Mutations in a minibinder against a Paracoccus DUF3572 protein

The target is a DUF3572 domain-containing protein from Paracoccus, or possibly one domain of it: MAYSVPQAADLSTRVLIELVDRPQDLARFMDQAGLRPKDLRDIATRPEVALFLLDFLVEDDDRILSFAQALHLRPQDIMAARTALSGPGSYGWEAD

The starting binder is a minibinder of 85 residues: MPRAHRKPTAAERREYRRERRKAVRRLERIRRRALARAGGDERARARINKMHDDFVEFAGENEDILLPHEARKAFRNIEEFLRTL

Co-folded model of the target and the binder:
């Protein structure tokens, strides 16, 4: 389950690795998000960068399905990861 | 549960840098050919240069993320894509 922030960050890194195998989508993502290639290395440590990536997947039904299939995930796993990254302490009852 | 992605070892980062050097040389040749095809079309030339610069920077900035086999696959796909421009 990709419920924790670290697990969501790890899933986001796997999504990035799949994205780099799709250069047209990679170029579109960087242009749409206003990110430089150097910013992509921050996926594991900066939730806002990971969120840009997961938002890019979620906005297109074919894209999210294709990535989920390639990564052996359910689309729901990608949605859960996105939810986990959407705010501080974003899953459940944990303070801090 | 998805598998966690591990960081490359020092040896793997050295291998990545070797692969990167080869890929950058190929990308430079690909860029020259694409610019020759575009000729004086300034919009096409700007697009080619931007995409090429972004991918060269990508190759230089991600050695802490990509394992060598991931990098080889990514570089191959990037090169193939850029050849179609």
């Amino acid at each position: 389950m990709a419920y924790s922030v670290p697990q969501a960050a790890d899933l986001s890194t796997r999504v990035l690795i799949e994205l780099v195998d799709r250069p047209q989508d990679l170029a579109r993502f960087m242009d749409q998000a206003g990110l430089r290639p150097k910013d992509l290395r921050d996926i594991a440590t900066r939730p806002e960068v990971a969120l840009f990536l997961l938002d890019f997947l979620v906005e297109d039904d074919d894209r999210i399905l294709s990535f989920a299939q390639a990564l052996h995930l359910r689309p729901q796993d990608i949605m859960a990861a996105r939810t986990a990254l959407s705010g501080p302490g974003s899953y459940g009852w944990e303070a801090d | 549960m998805p598998r966690a992605h591990r960081k490359p070892t020092a040896a793997e980062r050295r291998e990545y840098r070797r692969e990167r050097r080869k890929a950058v040389r190929r990308l430079e040749r690909i860029r020259r050919r694409a610019l020759a095809r575009a000729g004086g079309d300034e919009r096409a030339r700007a697009r080619i240069n931007k995409m090429h610069d972004d991918f060269v920077e990508f190759a230089g900035e991600n050695e802490d993320i990509l394992l060598p086999h991931e990098a080889r696959k990514a570089f191959r796909n990037i090169e193939e894509f850029l050849r179609t421009l």

The site is mostly helical. On the target, L16, I17, V20, P23, L26, A27, M30 and P37 provide a nonpolar surface, interspersed with the charges of D10, D21, D31, K38 and R41. The binder meets it with helices 2 and 3, the loop between them and its N-terminal loop. All structures and outcomes here are computed predictions, untested by experiment. Each candidate is made from, and compared with, the best design so far, called the template.

1. With P2->Y and I65->A, the binder is predicted to bind much less tightly. In the template, P2 rests against target L73 and I65 against target R41. The candidate cannot be placed reliably on the target, so its contacts offer no explanation, and neither mutation can be blamed alone. The starting design remains the template.

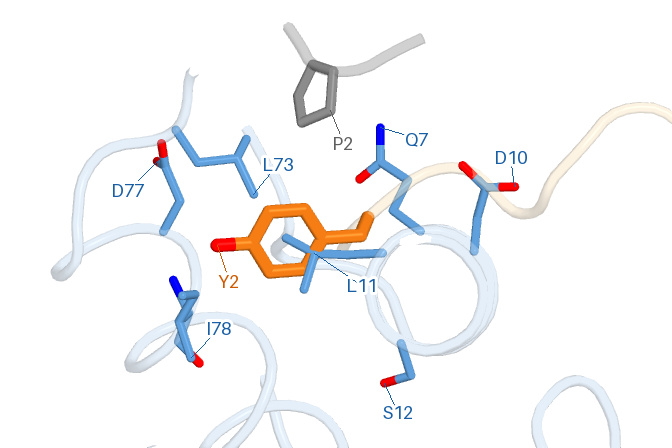
P2->Y overlaid on the earlier pose, with the old side chain gray, the new one orange and target residues including Q7, D10 and L73 blue. Throughout, dashed lines are the polar contacts of just the one model drawn; the text follows the consensus of the predictions, so the two can differ.

2. Compared with the template, the binder carrying E61->A and K73->R shows a large gain in predicted affinity. On helix 2, position 61 gives up its salt bridge to target R41 but stays against target K38. On helix 3, arginine keeps the lysine's salt bridge to target D21. Binder F55 trades target P23 for A27 and M30, and binder D54 also reaches M30. Helix 2 may be settling better onto the nonpolar surface, though the two mutations cannot be separated. Both are carried forward.

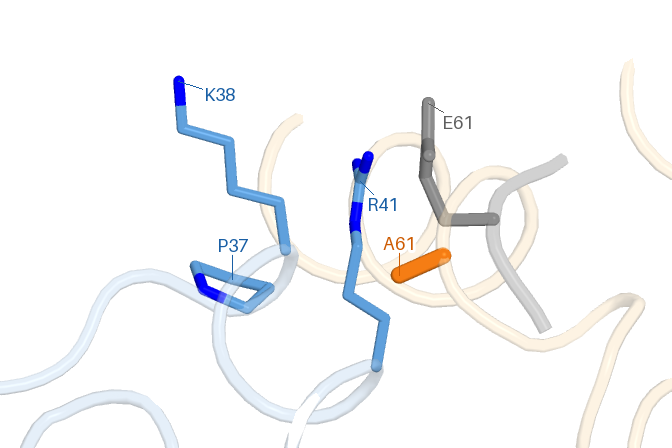
E61->A beside target P37, K38 and R41.

3. Under N62->L, the computed affinity moves upward. The helix 2 asparagine only grazes target L16, while leucine brushes both L16 and V20. These contacts are light, but a hydrocarbon probably suits such neighbors better than an amide that needs hydrogen-bond partners. Although binder F55 loses target A27 and binder I65 loses target L16, this becomes the template.

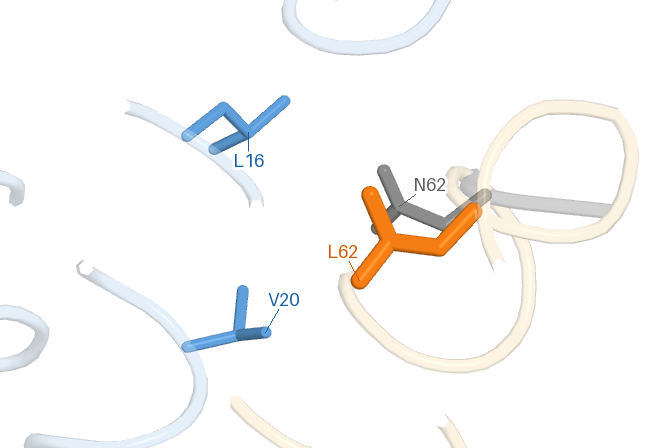
N62->L with target L16 and V20.

4. With E57->Y, the modelled binding is much weaker. The helix 2 glutamate lies against target P37 and K38 and hydrogen-bonds to the K38 backbone. Tyrosine keeps the packing but loses that bond, and binder A61 shifts from target K38 to R41. The carboxylate may be holding the helix in register, and the template retains it.

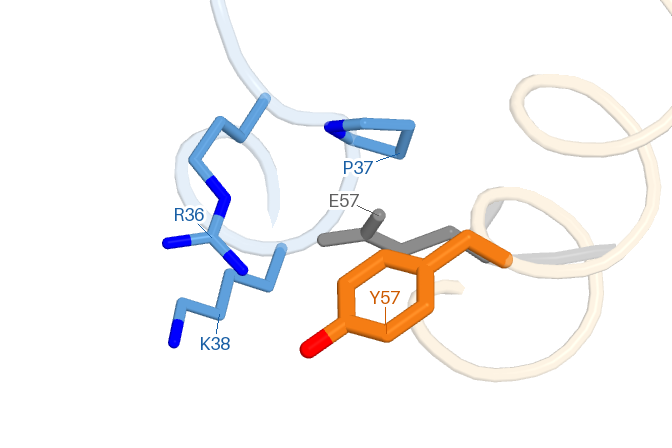
E57->Y with target R36, P37 and K38.

5. The binder carrying P2->E shows essentially no change in predicted affinity, and the template stands. Its N-terminal proline touches target H72, whereas glutamate finds no lasting partner. Proline therefore seems dispensable, which points to the tyrosine itself or to I65->A as the trouble in candidate 1.

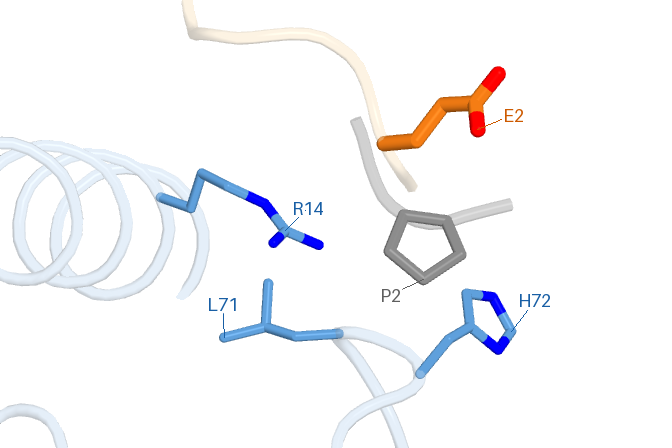
P2->E with target R14, L71 and H72.

6. Under D54->Y, the computed affinity hardly moves. Tyrosine removes a helix 2 negative charge close to target D31, keeps the contact with target P37 and adds M30. That looks favorable, but binder A61 loses target K38, and the changes may cancel. The template keeps D54.

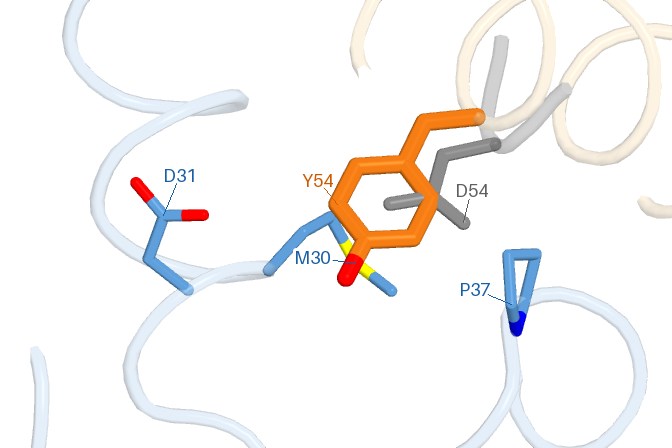
D54->Y with target M30, D31 and P37.

7. With R47->H, the binder is expected to bind about as tightly. Neither side chain makes a consistent target contact from this part of helix 2, which probably explains the indifference. The mutation is not kept.

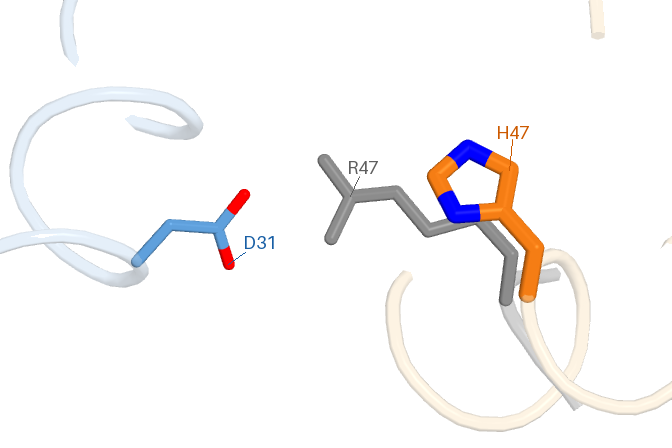
R47->H shown with target D31.

8. Relative to the template, the binder carrying E57->W shows a large loss of predicted affinity. Tryptophan touches target P37 but loses both the packing and the backbone hydrogen bond at target K38, which binder A61 also leaves. Two aromatics now give the same result, suggesting that a bulky ring cannot replace the glutamate's polar anchor. E57 stays.

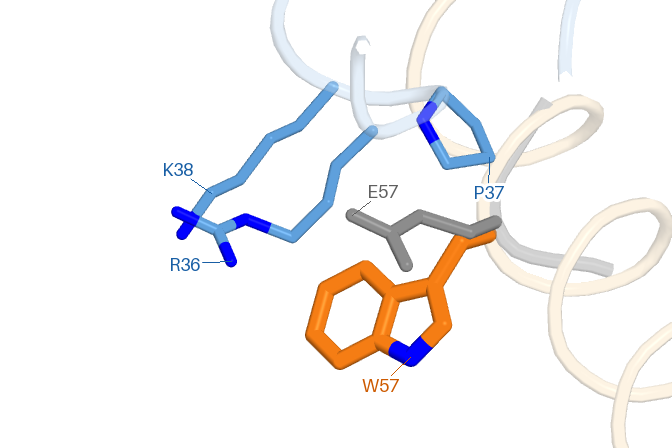
E57->W with target R36, P37 and K38.

9. Under R3->H, the modelled affinity stays level. The loop arginine only skims target R14, and histidine has no regular contact. Binder H5 also loses its backbone hydrogen bond to target D10 at no apparent cost, so this stretch probably contributes little. The template is unchanged.

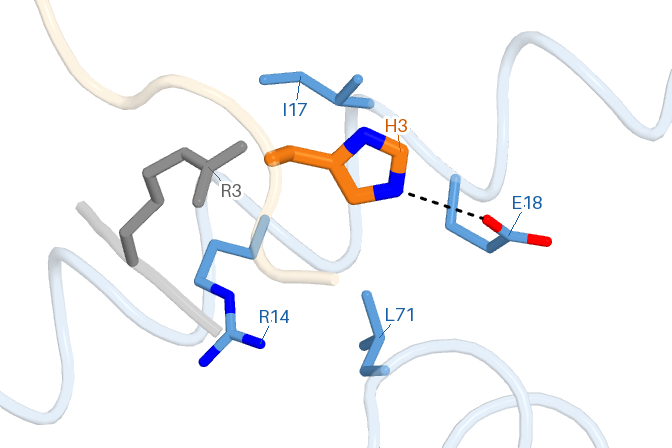
R3->H, with the old binder overlaid on the new pose, near target R14, I17 and E18.

10. With F81->W, the binder is predicted to hold the target about as tightly. The larger ring on helix 3 preserves the contacts with target P23 and Q24 and extends to A27. Phenylalanine apparently supplies the useful packing already, and it is retained.

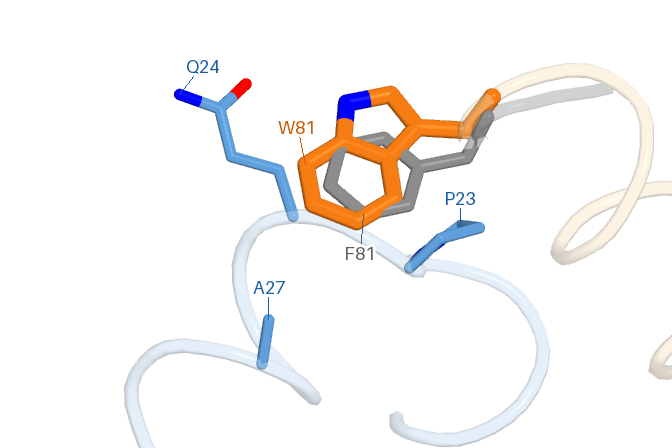
F81->W with target P23, Q24 and A27.

11. The binder carrying M51->L shows a gain in computed affinity. Methionine has no stable target contact in the template, whereas leucine sits against target A27. A branched, less flexible side chain on helix 2 may cover that small nonpolar residue more consistently. Binder H5 loses target I17, but L51 joins the template.

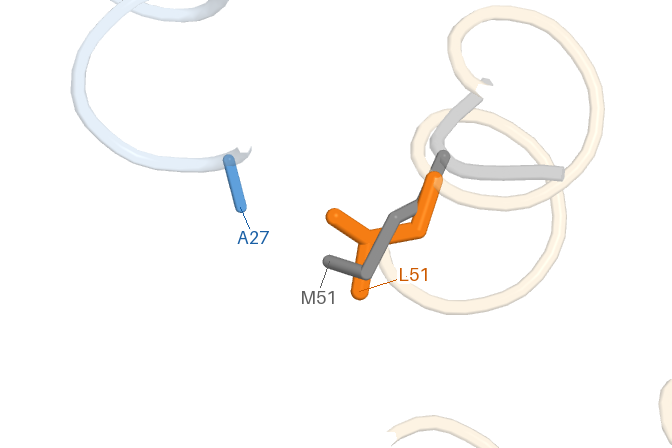
M51->L beside target A27.

12. Under K50->E, the predicted affinity is about the same. This helix 2 charge reversal replaces a salt bridge to target D31 with a pairing of like charges. Meanwhile, binder D54 no longer sits close to D31. That relief may compensate, or the bridge may be worth little. The template keeps K50.

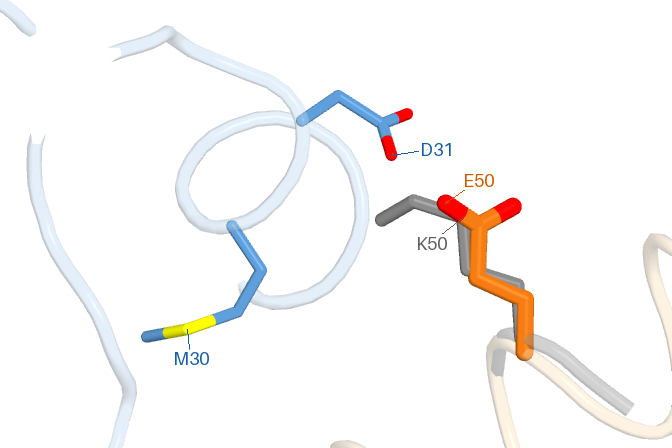
K50->E with target M30 and D31.

13. With F58->V, the binder is predicted to bind more tightly. The helix 2 phenylalanine presses against target L16, V20, L26, M30, P37 and L40, while valine leaves L16 and only grazes the rest. Elsewhere, binder L62 now packs against target V20, and binder A74 gains a backbone hydrogen bond to target D21. The ring may have been propping the surfaces apart. This candidate becomes the template.

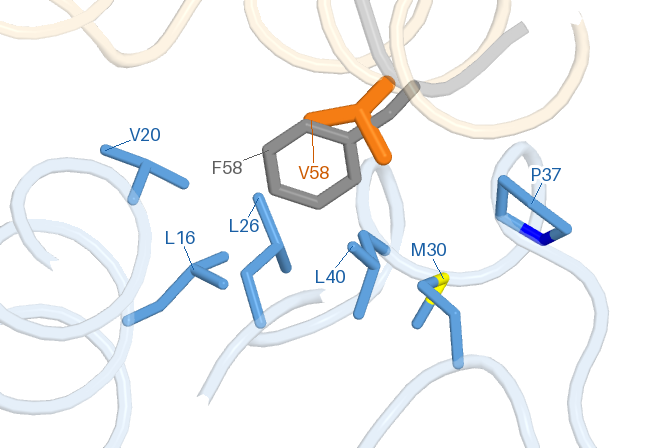
F58->V among target L16, V20, L26, M30, P37 and L40.

14. Against this template, the binder carrying A61->S shows no real change in modelled affinity. Alanine touches target K38 and R41, while serine keeps K38 and hydrogen-bonds to R41. Binder L62 loses target L16, perhaps offsetting the new bond. Either small residue seems to fit, and A61 stays.

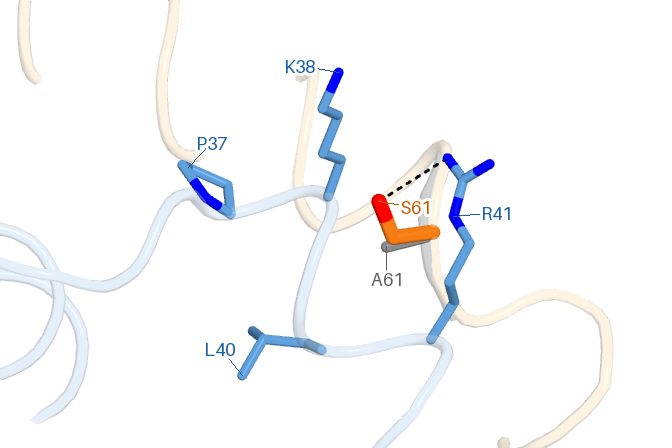
A61->S with target P37, K38, L40 and R41.

15. Under E70->D, the computed affinity holds steady. Both acids make only glancing contact from helix 3 with target I17 and D21, so shortening the side chain probably disturbs little. The mutation is not carried forward.

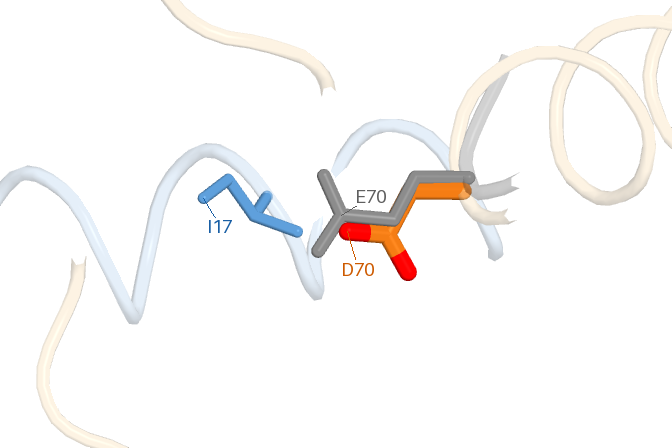
E70->D near target I17.

16. With H5->R and I65->L, the binder is expected to bind about as well. Position 5 exchanges packing against target D10 and T13 for a backbone hydrogen bond to D10 and contact with I17. In the loop between the helices, position 65 moves from target I17 to I43. The pair seems to redistribute contacts without net benefit, and the template stands.

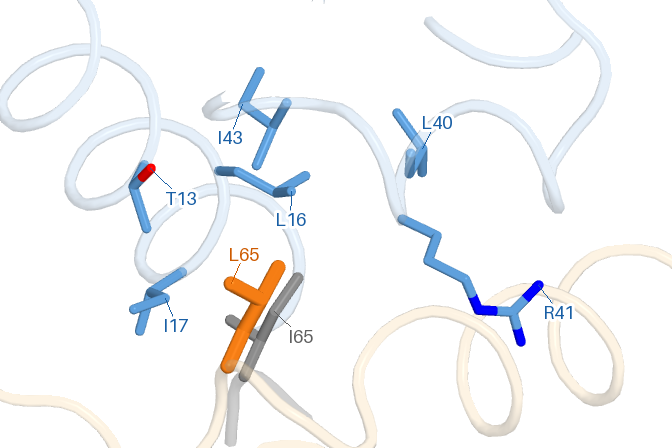
I65->L with target residues including L16, I17, R41 and I43.

17. The binder carrying F81->D shows a loss of predicted affinity. Aspartate scarcely reaches target P23 and Q24, which the ring covers. Helix 2 contacts also rearrange, with binder L51 moving from target A27 to P23 and Q24. Since tryptophan is tolerated here, the likely cost is the loss of a broad nonpolar face. F81 stays.

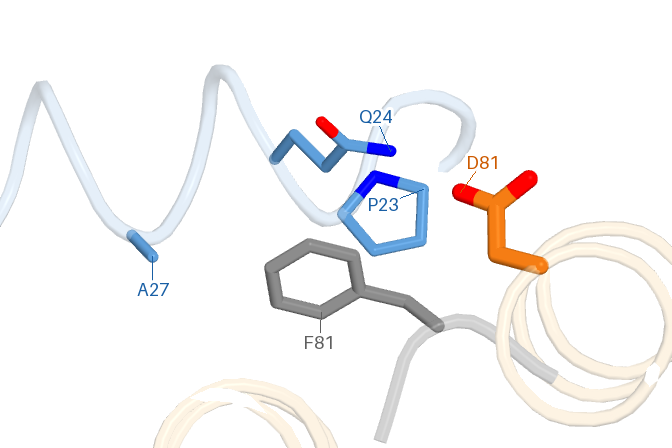
F81->D with target P23, Q24 and A27.

18. Under N77->K and I78->F, the modelled affinity barely shifts. On helix 3, lysine touches target D21 and P23 but lacks the asparagine's hydrogen bond to the D21 backbone. Position 78 moves from target P23 to V20 and L26, and binder A74 loses its own bond to D21. New packing may balance the lost hydrogen bonds, and neither mutation is kept.

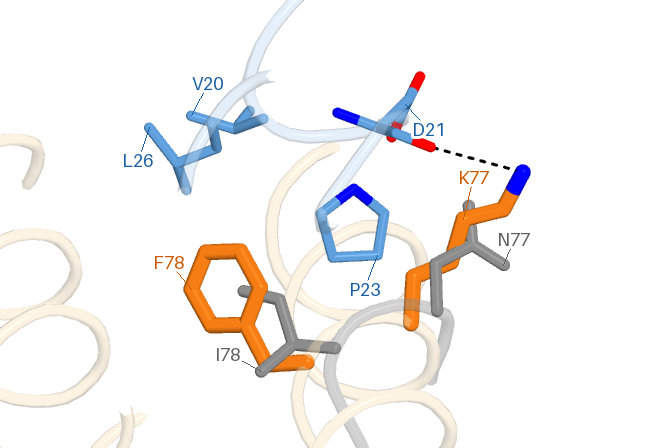
N77->K and I78->F with target V20, D21, P23 and L26.

The best design overall is candidate 13, which carries M51->L, F58->V, E61->A, N62->L and K73->R and is predicted to bind much more tightly than the start. Its sequence is: MPRAHRKPTAAERREYRRERRKAVRRLERIRRRALARAGGDERARARINKLHDDFVEVAGALEDILLPHEARRAFRNIEEFLRTL

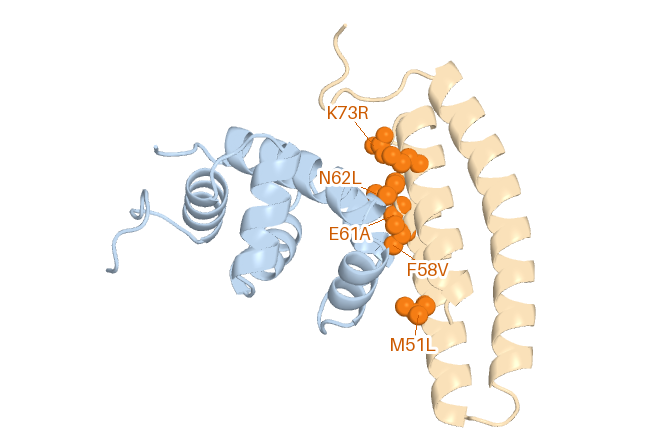
The final complex, with the target pale blue, the binder pale orange and side chains that differ from the start as orange spheres.

The predictions favor a binder that meets this target's nonpolar surface with moderately sized aliphatic residues on helix 2: leucine at 51 against target A27, leucine at 62 against target L16 and V20, and valine rather than phenylalanine at 58. They favor glutamate at 57 beside target P37 and K38, and an aromatic ring at 81 over target P23 and Q24. A small residue at 61 and arginine at 73, facing target D21, do well together, although their separate contributions are unknown. Binder A74 and N77 also hydrogen-bond to that aspartate, while binder F55, I65, L66 and I78 complete the nonpolar contact.

The substitutions to avoid are aromatics at 57, aspartate at 81, and tyrosine at 2 combined with alanine at 65. Adjusting charges near target D31 or altering the binder's N-terminal loop brings no predicted gain in these candidates, and a side chain that touches more of the target is not necessarily the one the predictions prefer.